A cysteine, the second of two on successive turns of a helix, marked the binding site on the target, a ProQ/FinO domain-containing protein from Enterobacteriaceae. An 88-residue minibinder was varied against this site, and each mutant was built on and compared with the current lead, the best design up to that point. All structures and effects on binding described here were computed, and none was measured.

Target sequence: MEKVKSLFPHLRAESGGFLPLKIGITNDFAAFLTEHPETELTLDEWSCAISCITTRQVYLLRTAVAGIPRYGLDGLPAGQVSECDAQNARRWLAVREKQKLKMKTMQEQTASTEKIER

Starting binder sequence: SLEKIIKKIKEYIVSFLKSKGISEEQIKSSEKLFDLFAKQADDTPDDITHAAEVFFYMLLMKYGMDSDMDEYMFDIFIFLKKVVKENQ

A model of the two together, with the target as the first chain:
């Protein structure tokens, strides 16, 4: 993640995290590696980093609304967040809320069980 | 330590894949990919567990287990909380 930030600082949002990224930006990074073979970040490392970046809470919130601009490696606008992608972002956010609620319920049940069994 | 946490997460994922009949060759490939995900995380338990969640989600999609997605993701979420607590 730090290597992506260092190579492409213009893709970072001022409020934290990354701007919405261009669809196909991984292909653009593959082309970048051909032009810059000295780069200390492999395509596989890039793909892992992008998967982590695009599933962070701040990124999901940023992409949960359709029409938000996406940005390519050059920092220029390149497409928009589609409604399908915004729905996917909202789905991820909802899954996290469900996990938090389930864990809270499980912790309450575990505490009650330990109290009874002791 | 973070290395113990990473090792335990990897063991969890390997055990899960074996229980689903995934080949040893694919399991070894998945272990290598997890090592890359863990390297991209910041060196904190929260960032390592986030990377593990992302990786596990991708595995469930890859192997067509999305019908049980909510259950499997909850199970690993609980495991990740436990492994962090045990290695503080």
């Amino acid at each position: 993640m730090e290597k992506v930030k260092s190579l492409f600082p213009h893709l970072r949002a001022e409020s934290g995290g990354f701007l919405p990224l261009k669809i196909g930006i991984t292909n653009d990074f593959a082309a970048f590696l051909t032009e810059h073979p000295e780069t200390e970040l492999t395509l596989d490392e890039w793909s892992c980093a992008i998967s982590c970046i695009t599933t962070r809470q701040v990124y999901l919130l940023r992409t949960a609304v359709a029409g938000i601009p996406r940005y390519g490696l050059d920092g220029l606008p390149a497409g928009q967040v589609s409604e399908c992608d915004a729905q996917n972002a909202r789905r991820w956010l909802a899954v996290r809320e469900k996990q938090k609620l389930k864990m809270k319920t499980m912790q309450e049940q575990t505490a009650s069980t330990e109290k009874i069994e002791r | 330590s973070l290395e113990k946490i990473i090792k335990k997460i990897k063991e969890y994922i390997v055990s899960f894949l074996k229980s689903k009949g995934i080949s040893e060759e694919q399991i070894k490939s998945s272990e290598k990919l997890f090592d890359l995900f863990a390297k991209q995380a910041d060196d904190t338990p929260d960032d390592i567990t986030h990377a593990a969640e992302v990786f596990f989600y991708m595995l469930l999609m890859k192997y067509g287990m999305d019908s049980d997605m909510d259950e499997y993701m909850f199970d690993i979420f609980i495991f990740l909380k436990k492994v962090v607590k045990e290695n503080q």

In the starting model, L36, F37 and Q40 of binder helix 2 lay against the target helix bearing C48 and C52. Binder helix 3 continued along that surface with D47, H50 and V54, and its Y57 reached the target's W92. F74, F77, I78 and K81 of binder helix 4 covered a second patch, formed by the target's Q99, K102, M103 and M106. Replacements below always refer to the binder.

H50N, in helix 3, was predicted to impair binding. The histidine had packed against the target's C52, T55 and R56, with hydrogen bonds to T55 and to the backbone of C52. With asparagine, the binder could not be placed reliably on the target. Asparagine can also form hydrogen bonds, but it is shorter and has no ring, so it probably could not supply the same combination of reach and packing. The starting design was kept.

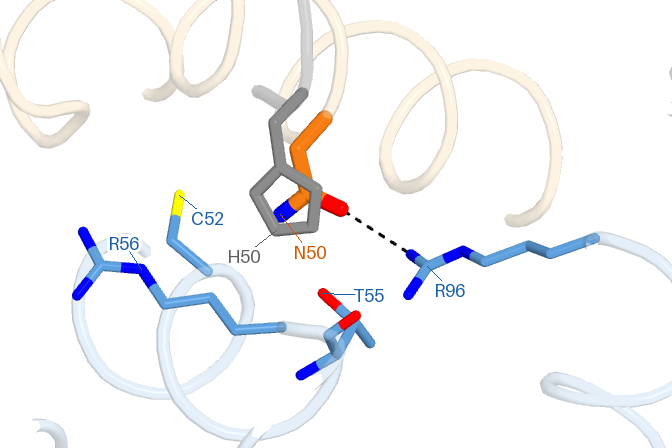
H50N near the target's C52, T55, R56 and R96, with the old side chain in gray, the new one in orange and target residues in blue. Only one of the repeated predictions is pictured each time, with dashes for its possible hydrogen bonds; the description keeps to bonds found in a majority of the models.

F37L, in helix 2, made the binder less likely to bind, by the model. The phenylalanine had rested on the target's C48 and C52, and the mutant gave no dependable model of the complex. Leucine is still hydrophobic, which suggested that the size or flat face of the ring mattered, as aromatic rings often pack well against sulfur. The replacement was dropped.

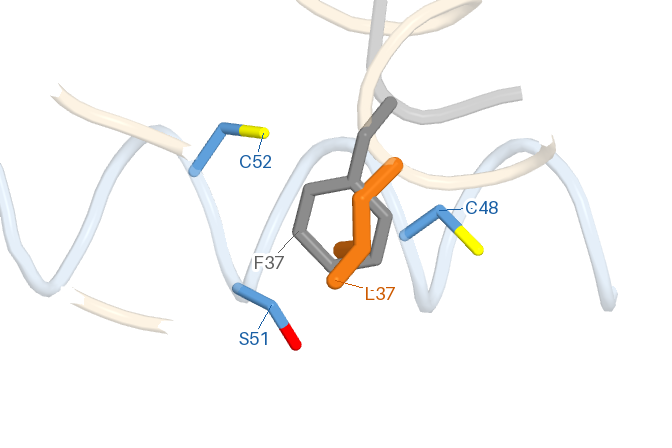
F37L beside the target's C48, S51 and C52.

Binding was also predicted to suffer with A51M. This helix 3 alanine had only grazed the target's C52, and with methionine the binder's position became uncertain. The longer side chain may have found too little room, either at the interface or among the binder's own helices. Alanine was retained.

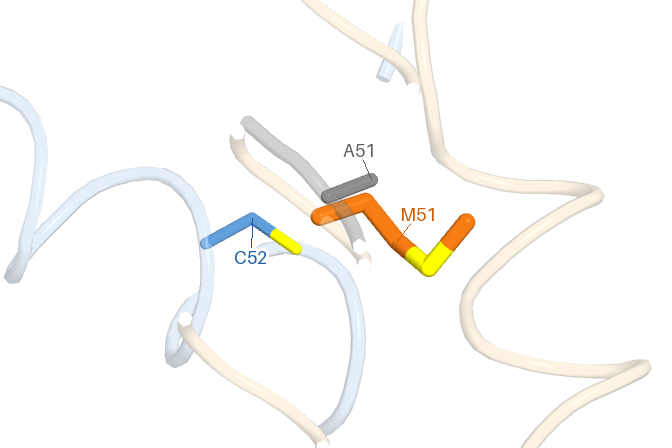
A51M and the target's C52.

The combination Q40M+E53Q+D70E+F74L was predicted to improve binding. In helix 2, M40 preserved the backbone-to-backbone hydrogen bond to the target's M1 and the packing on E45, while exchanging the target's C48 and A49 for L41, a hydrophobic partner suited to methionine. Position 53 in helix 3 remained at the fringe of the target's Q99. In helix 4, D70 had scarcely reached the target's V95 and K98, whereas the longer E70 packed on K98 and formed a salt bridge with it. L74 kept the target's K102 and traded M106 for Q99, and the binder's I78 shifted from the target's M103 to K102. The salt bridge was a plausible contributor, but the gain could not be assigned to any single replacement. All four were carried forward as the current lead.

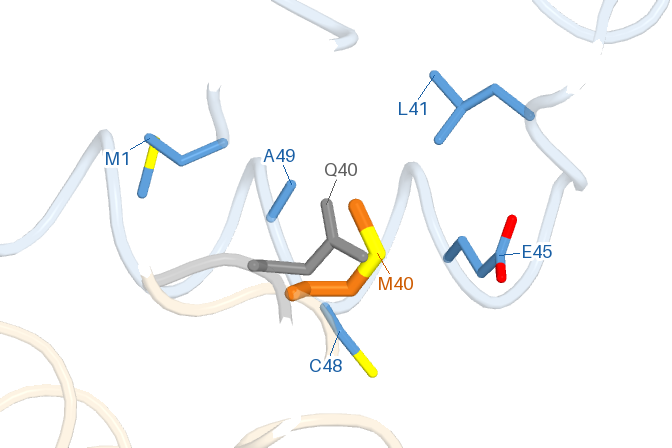
Q40M with the target's M1, L41, E45, C48 and A49.

Repeated on this background, H50N was predicted to impair binding severely. The histidine had again been packing on the target's C52, T55 and R56 and hydrogen bonding to C52 and T55, and again no reliable complex emerged without it. The changes elsewhere in the binder had apparently not relieved its dependence on H50, which stayed in place.

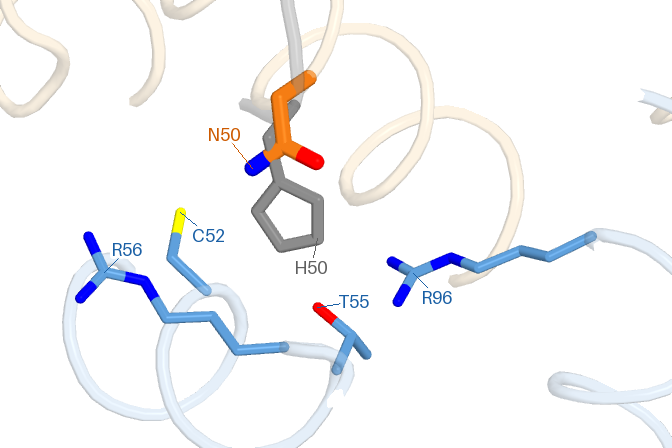
H50N among the target's C52, T55, R56 and R96.

With F77Y, in helix 4, the binder was more likely to bind, by the model. Tyrosine packed on the target's Q99 and M103 just as phenylalanine had, and the binder's I78 lost its contact with the target's K102. These contacts did not explain the gain. The added hydroxyl may have suited a patch that mixes methionine with polar side chains, although no new hydrogen bond was identified. This mutant became the current lead.

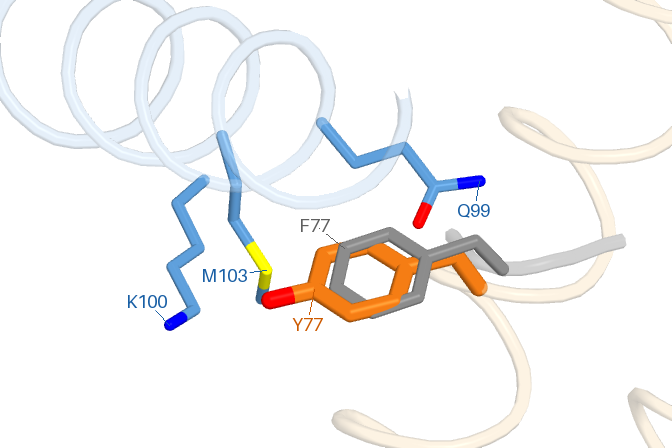
F77Y against the target's Q99, K100 and M103.

Y63F caused a large predicted impairment of binding. Y63, in helix 3, had made no lasting contact with the target, yet removing its hydroxyl left the binder without a well-defined placement. Interface contacts offered no explanation, and an indirect effect on the binder's own structure was one possibility. Tyrosine was kept.

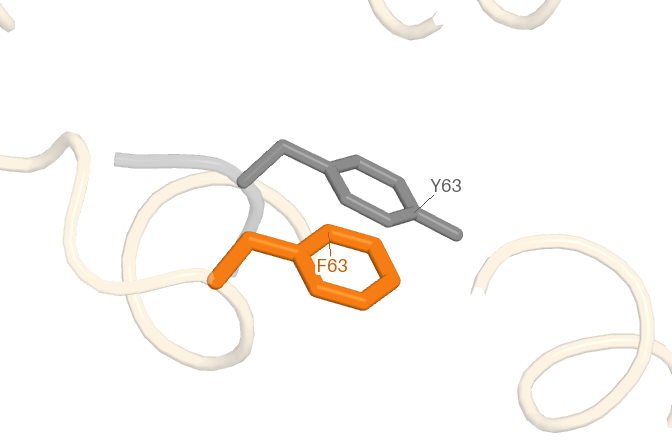
Y63F, with no target residue near enough to be drawn.

The V54L mutant was far less likely to bind, by the model. In helix 3, valine had packed on the target's S51 and C52, and leucine reached T55 as well. The binder's M40 also gained the target's A49, and its D42 formed a salt bridge with the target's R56. However, the binder's H50, one turn from the replacement, no longer packed on the target's C52. The larger leucine may have crowded the histidine out of position, at a cost that the added contacts did not repay. The current lead was unchanged.

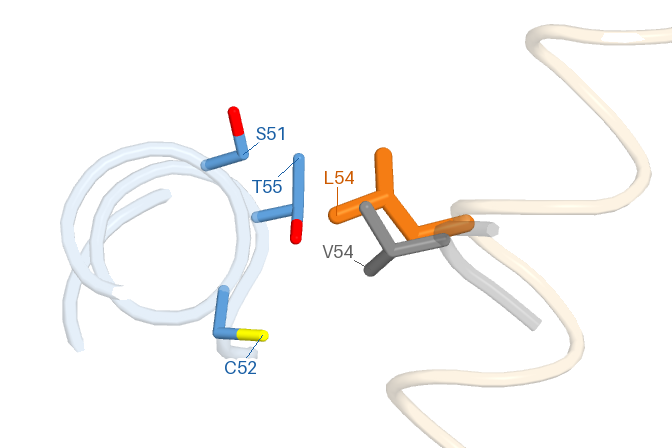
V54L next to the target's S51, C52 and T55.

L33K, in helix 2, was predicted to improve binding. Both leucine and lysine made only glancing contact with the target's C48, and the one contact gained was between the binder's M40 and the target's A49. That contact had also appeared with V54L, so it was not a sufficient explanation. Lysine may have been better suited to a partly exposed edge near the target's acidic D44 and E45, but it formed no salt bridge with them. K33 was adopted into the current lead.

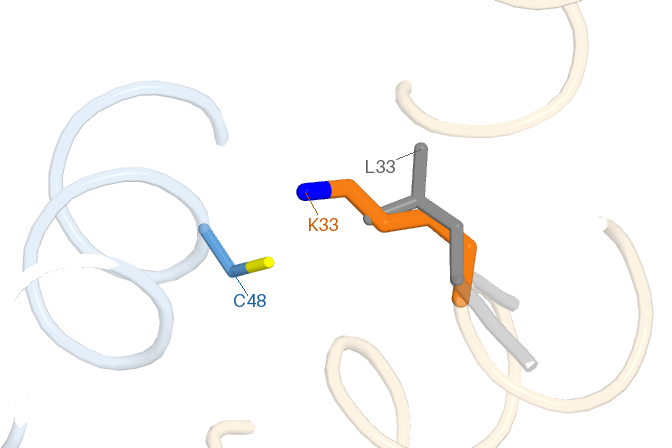
L33K and the target's C48.

When F37L was tried on this lead, it was predicted to impair binding greatly. This time a complex was modelled, and leucine touched the target's C48 and C52 as phenylalanine had. The surrounding contacts shifted, however. The binder's V54 moved from the target's C52 to T55, and its M40 gained the target's C48. Its L36 lost the target's E45, and its D46 lost a salt bridge with the target's R56. Together with the earlier result, this suggested that the ring helped seat helices 2 and 3 over the cysteines in a way that leucine could not. F37 was retained.

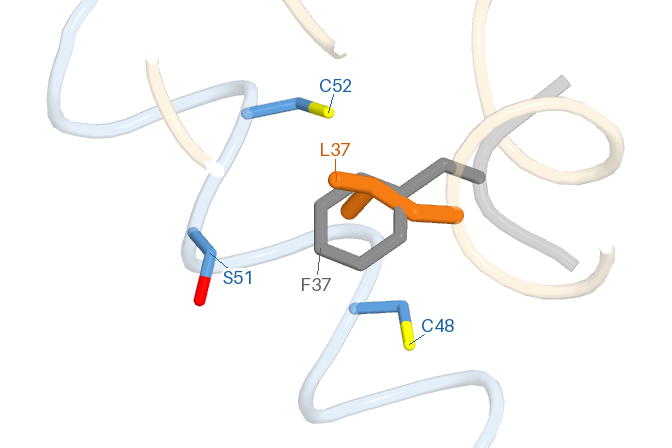
F37L facing the target's C48, S51 and C52.

Y57L+E70Q+L74P+Y77M left the binder less likely to bind, by the model. L57 still packed on the target's W92. The uncharged Q70 gave up the salt bridges that E70 by then made with the target's K98 and K102, and had only a backbone hydrogen bond with K102. P74 and M77 both lost the target's Q99, keeping K102 and M103, respectively. Elsewhere, the binder's M69, M73 and I78 picked up the target's W92, Q99 and M103, in that order. Loss of the negative charge and distortion of helix 4 by proline were both plausible causes, but they were not separated. None of these replacements was kept.

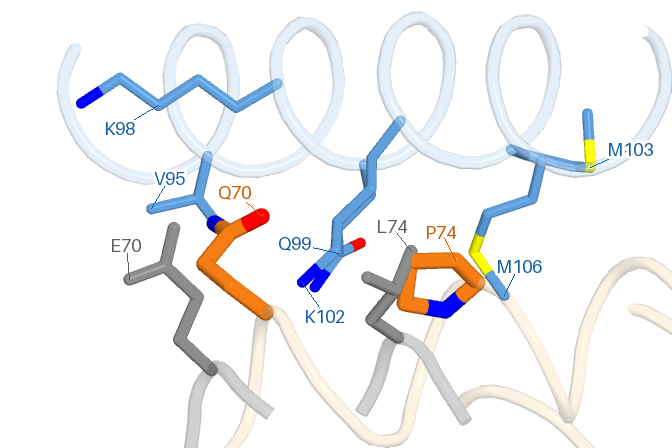
L74P and E70Q with the target's V95, K98, Q99, K102, M103 and M106.

Restoring the original residue with L74F left predicted binding essentially unchanged. Phenylalanine kept the packing on the target's Q99 and K102 and added M103, which the binder's I78 also contacted, while the binder's E70 lost its salt bridge to the target's K102. These changes may have offset one another. Position 74 thus accepted either hydrophobic residue, which made F74L a less likely source of the earlier gain. The current lead kept leucine.

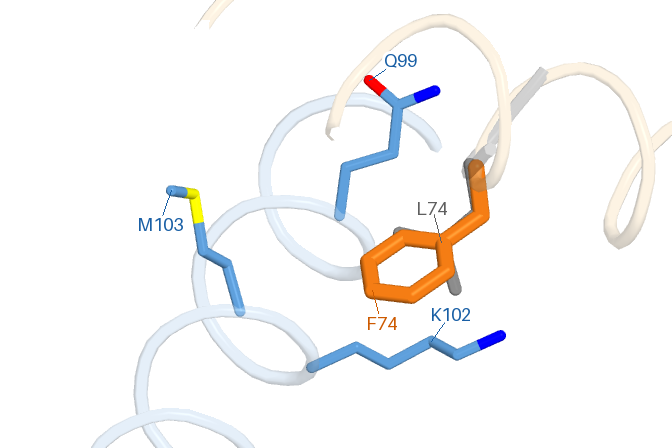
L74F alongside the target's Q99, K102 and M103.

A large impairment of binding was predicted for M40Q+D46P+Y77N+K85E. M40 had packed on the target's L41, E45 and A49, with its backbone bonded to the target's M1. D46 in helix 3 had formed a salt bridge with the target's R56, and Y77 had covered the target's Q99 and M103. K85 in helix 4 had no persistent partner on the target. The mutant yielded no trustworthy binding arrangement. It removed an acid and an aromatic ring from separate patches and put a proline in a helix, so several causes were possible. The set was discarded.

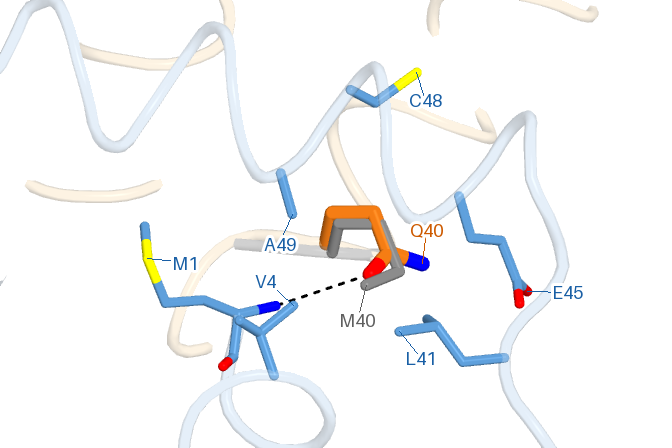
M40Q near the target's M1, V4, L41, E45, C48 and A49.

Y57H had no clear effect on predicted binding. Histidine packed on the target's W92 as tyrosine had, and no other contact changed. The smaller ring appeared sufficient against the tryptophan, and the tyrosine hydroxyl seemed dispensable. With no gain to carry forward, Y57 remained.

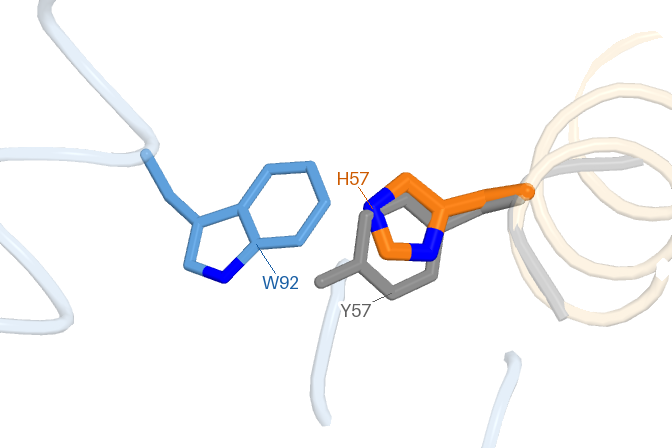
Y57H against the target's W92.

K39M, in helix 2, made the binder much less likely to bind, by the model. Lysine had formed a salt bridge with the target's E45, whereas methionine only packed against it. The binder's M40 also lost the target's A49, and its D46 lost the salt bridge to the target's R56. Methionine has a similar reach to lysine but no charge, so the charge pair was probably what mattered, perhaps also in positioning nearby contacts. K39 was kept.

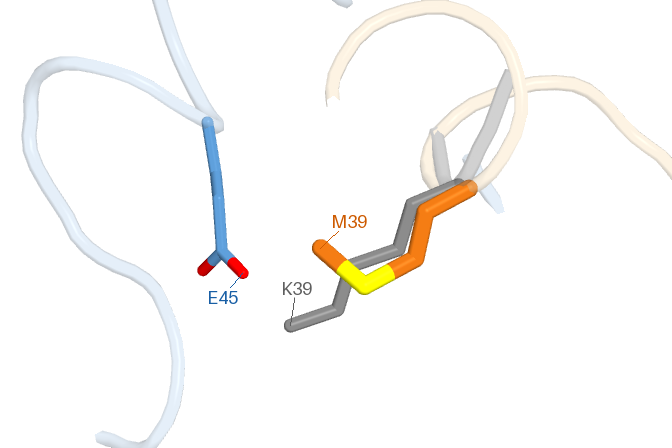
K39M and the target's E45.

The model predicted that A51W would impair binding sharply. Despite its bulk, tryptophan made no more than the marginal contact with the target's C52 that alanine had made. Meanwhile, the binder's M40 and D46 lost their contacts with the target's A49 and R56, respectively. As with A51M, a large side chain seemed to disturb the fit without adding useful packing, and it was not adopted.

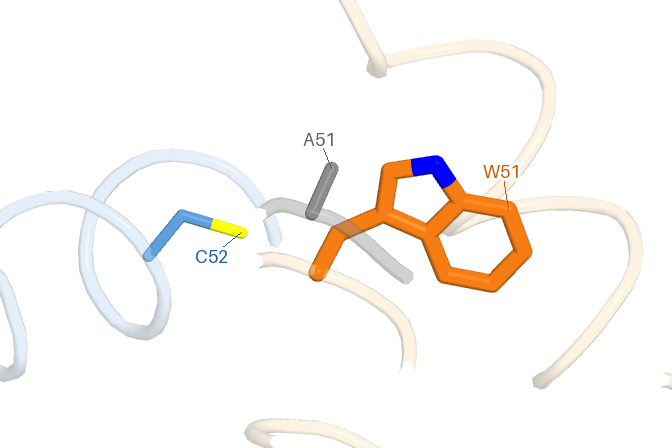
A51W beside the target's C52.

L36I+F37M+Y57H+L74F was predicted to impair binding. I36 kept the packing on the target's D44, E45 and C48, and H57 stayed on the target's W92. M37 held the target's C48, which the binder's M40 also reached, but both M37 and the binder's V54 were out of contact with the target's C52. F74 exchanged the target's Q99 for M103, and the binder's E70 lost its salt bridge to the target's K102. Y57H and L74F had each been neutral alone, which pointed toward the helix 2 replacements. F37M fitted the pattern seen with F37L, although an effect of L36I or of the combination could not be excluded. The current lead stood.

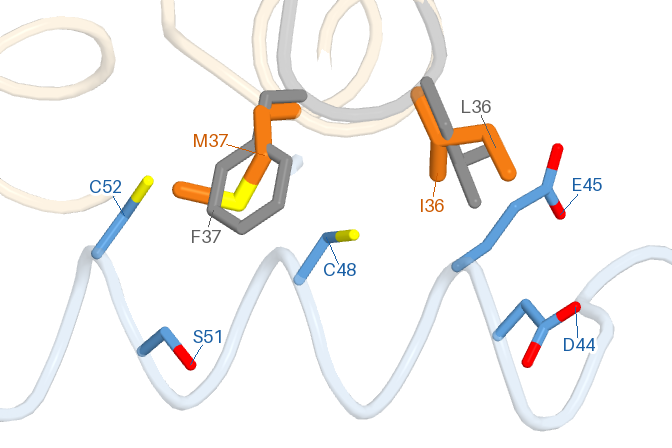
L36I and F37M with the target's D44, E45, C48, S51 and C52.

The best design overall was therefore the lead reached with L33K, carrying L33K+Q40M+E53Q+D70E+F74L+F77Y. It was far more likely to bind than the starting design, by the model, and its interface was predicted with confidence.

Final binder sequence: SLEKIIKKIKEYIVSFLKSKGISEEQIKSSEKKFDLFAKMADDTPDDITHAAQVFFYMLLMKYGMDSDMEEYMLDIYIFLKKVVKENQ

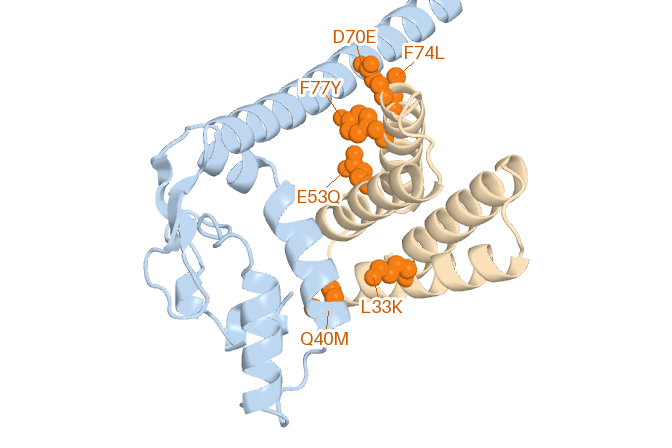
The whole final complex, with the target in pale blue, the binder in pale orange and the side chains that differ from the start as orange spheres.

For this target, the predictions favored a close fit around its C48 and C52. On the binder, that meant an aromatic ring at 37, a histidine at 50 able to pack and hydrogen bond at the target's C52 and T55, and compact residues at 51 and 54. Around this center, the preferred design matched the target's charges, with binder K39 opposite E45, binder D46 and D47 opposite R56, and binder E70 opposite K98 and K102. Of these, only K39 was tested alone. The binder's L36 and M40 supplied further packing, and the predictions preferred lysine to leucine at 33 and tyrosine to phenylalanine at 77, over the target's Q99 and M103. They allowed tyrosine or histidine at 57, against the target's W92, and leucine or phenylalanine at 74. They disfavored shrinking the binder's F37 or H50, enlarging its A51 or V54, neutralizing its K39, and removing the hydroxyl from its Y63, even though that residue had no steady contact with the target.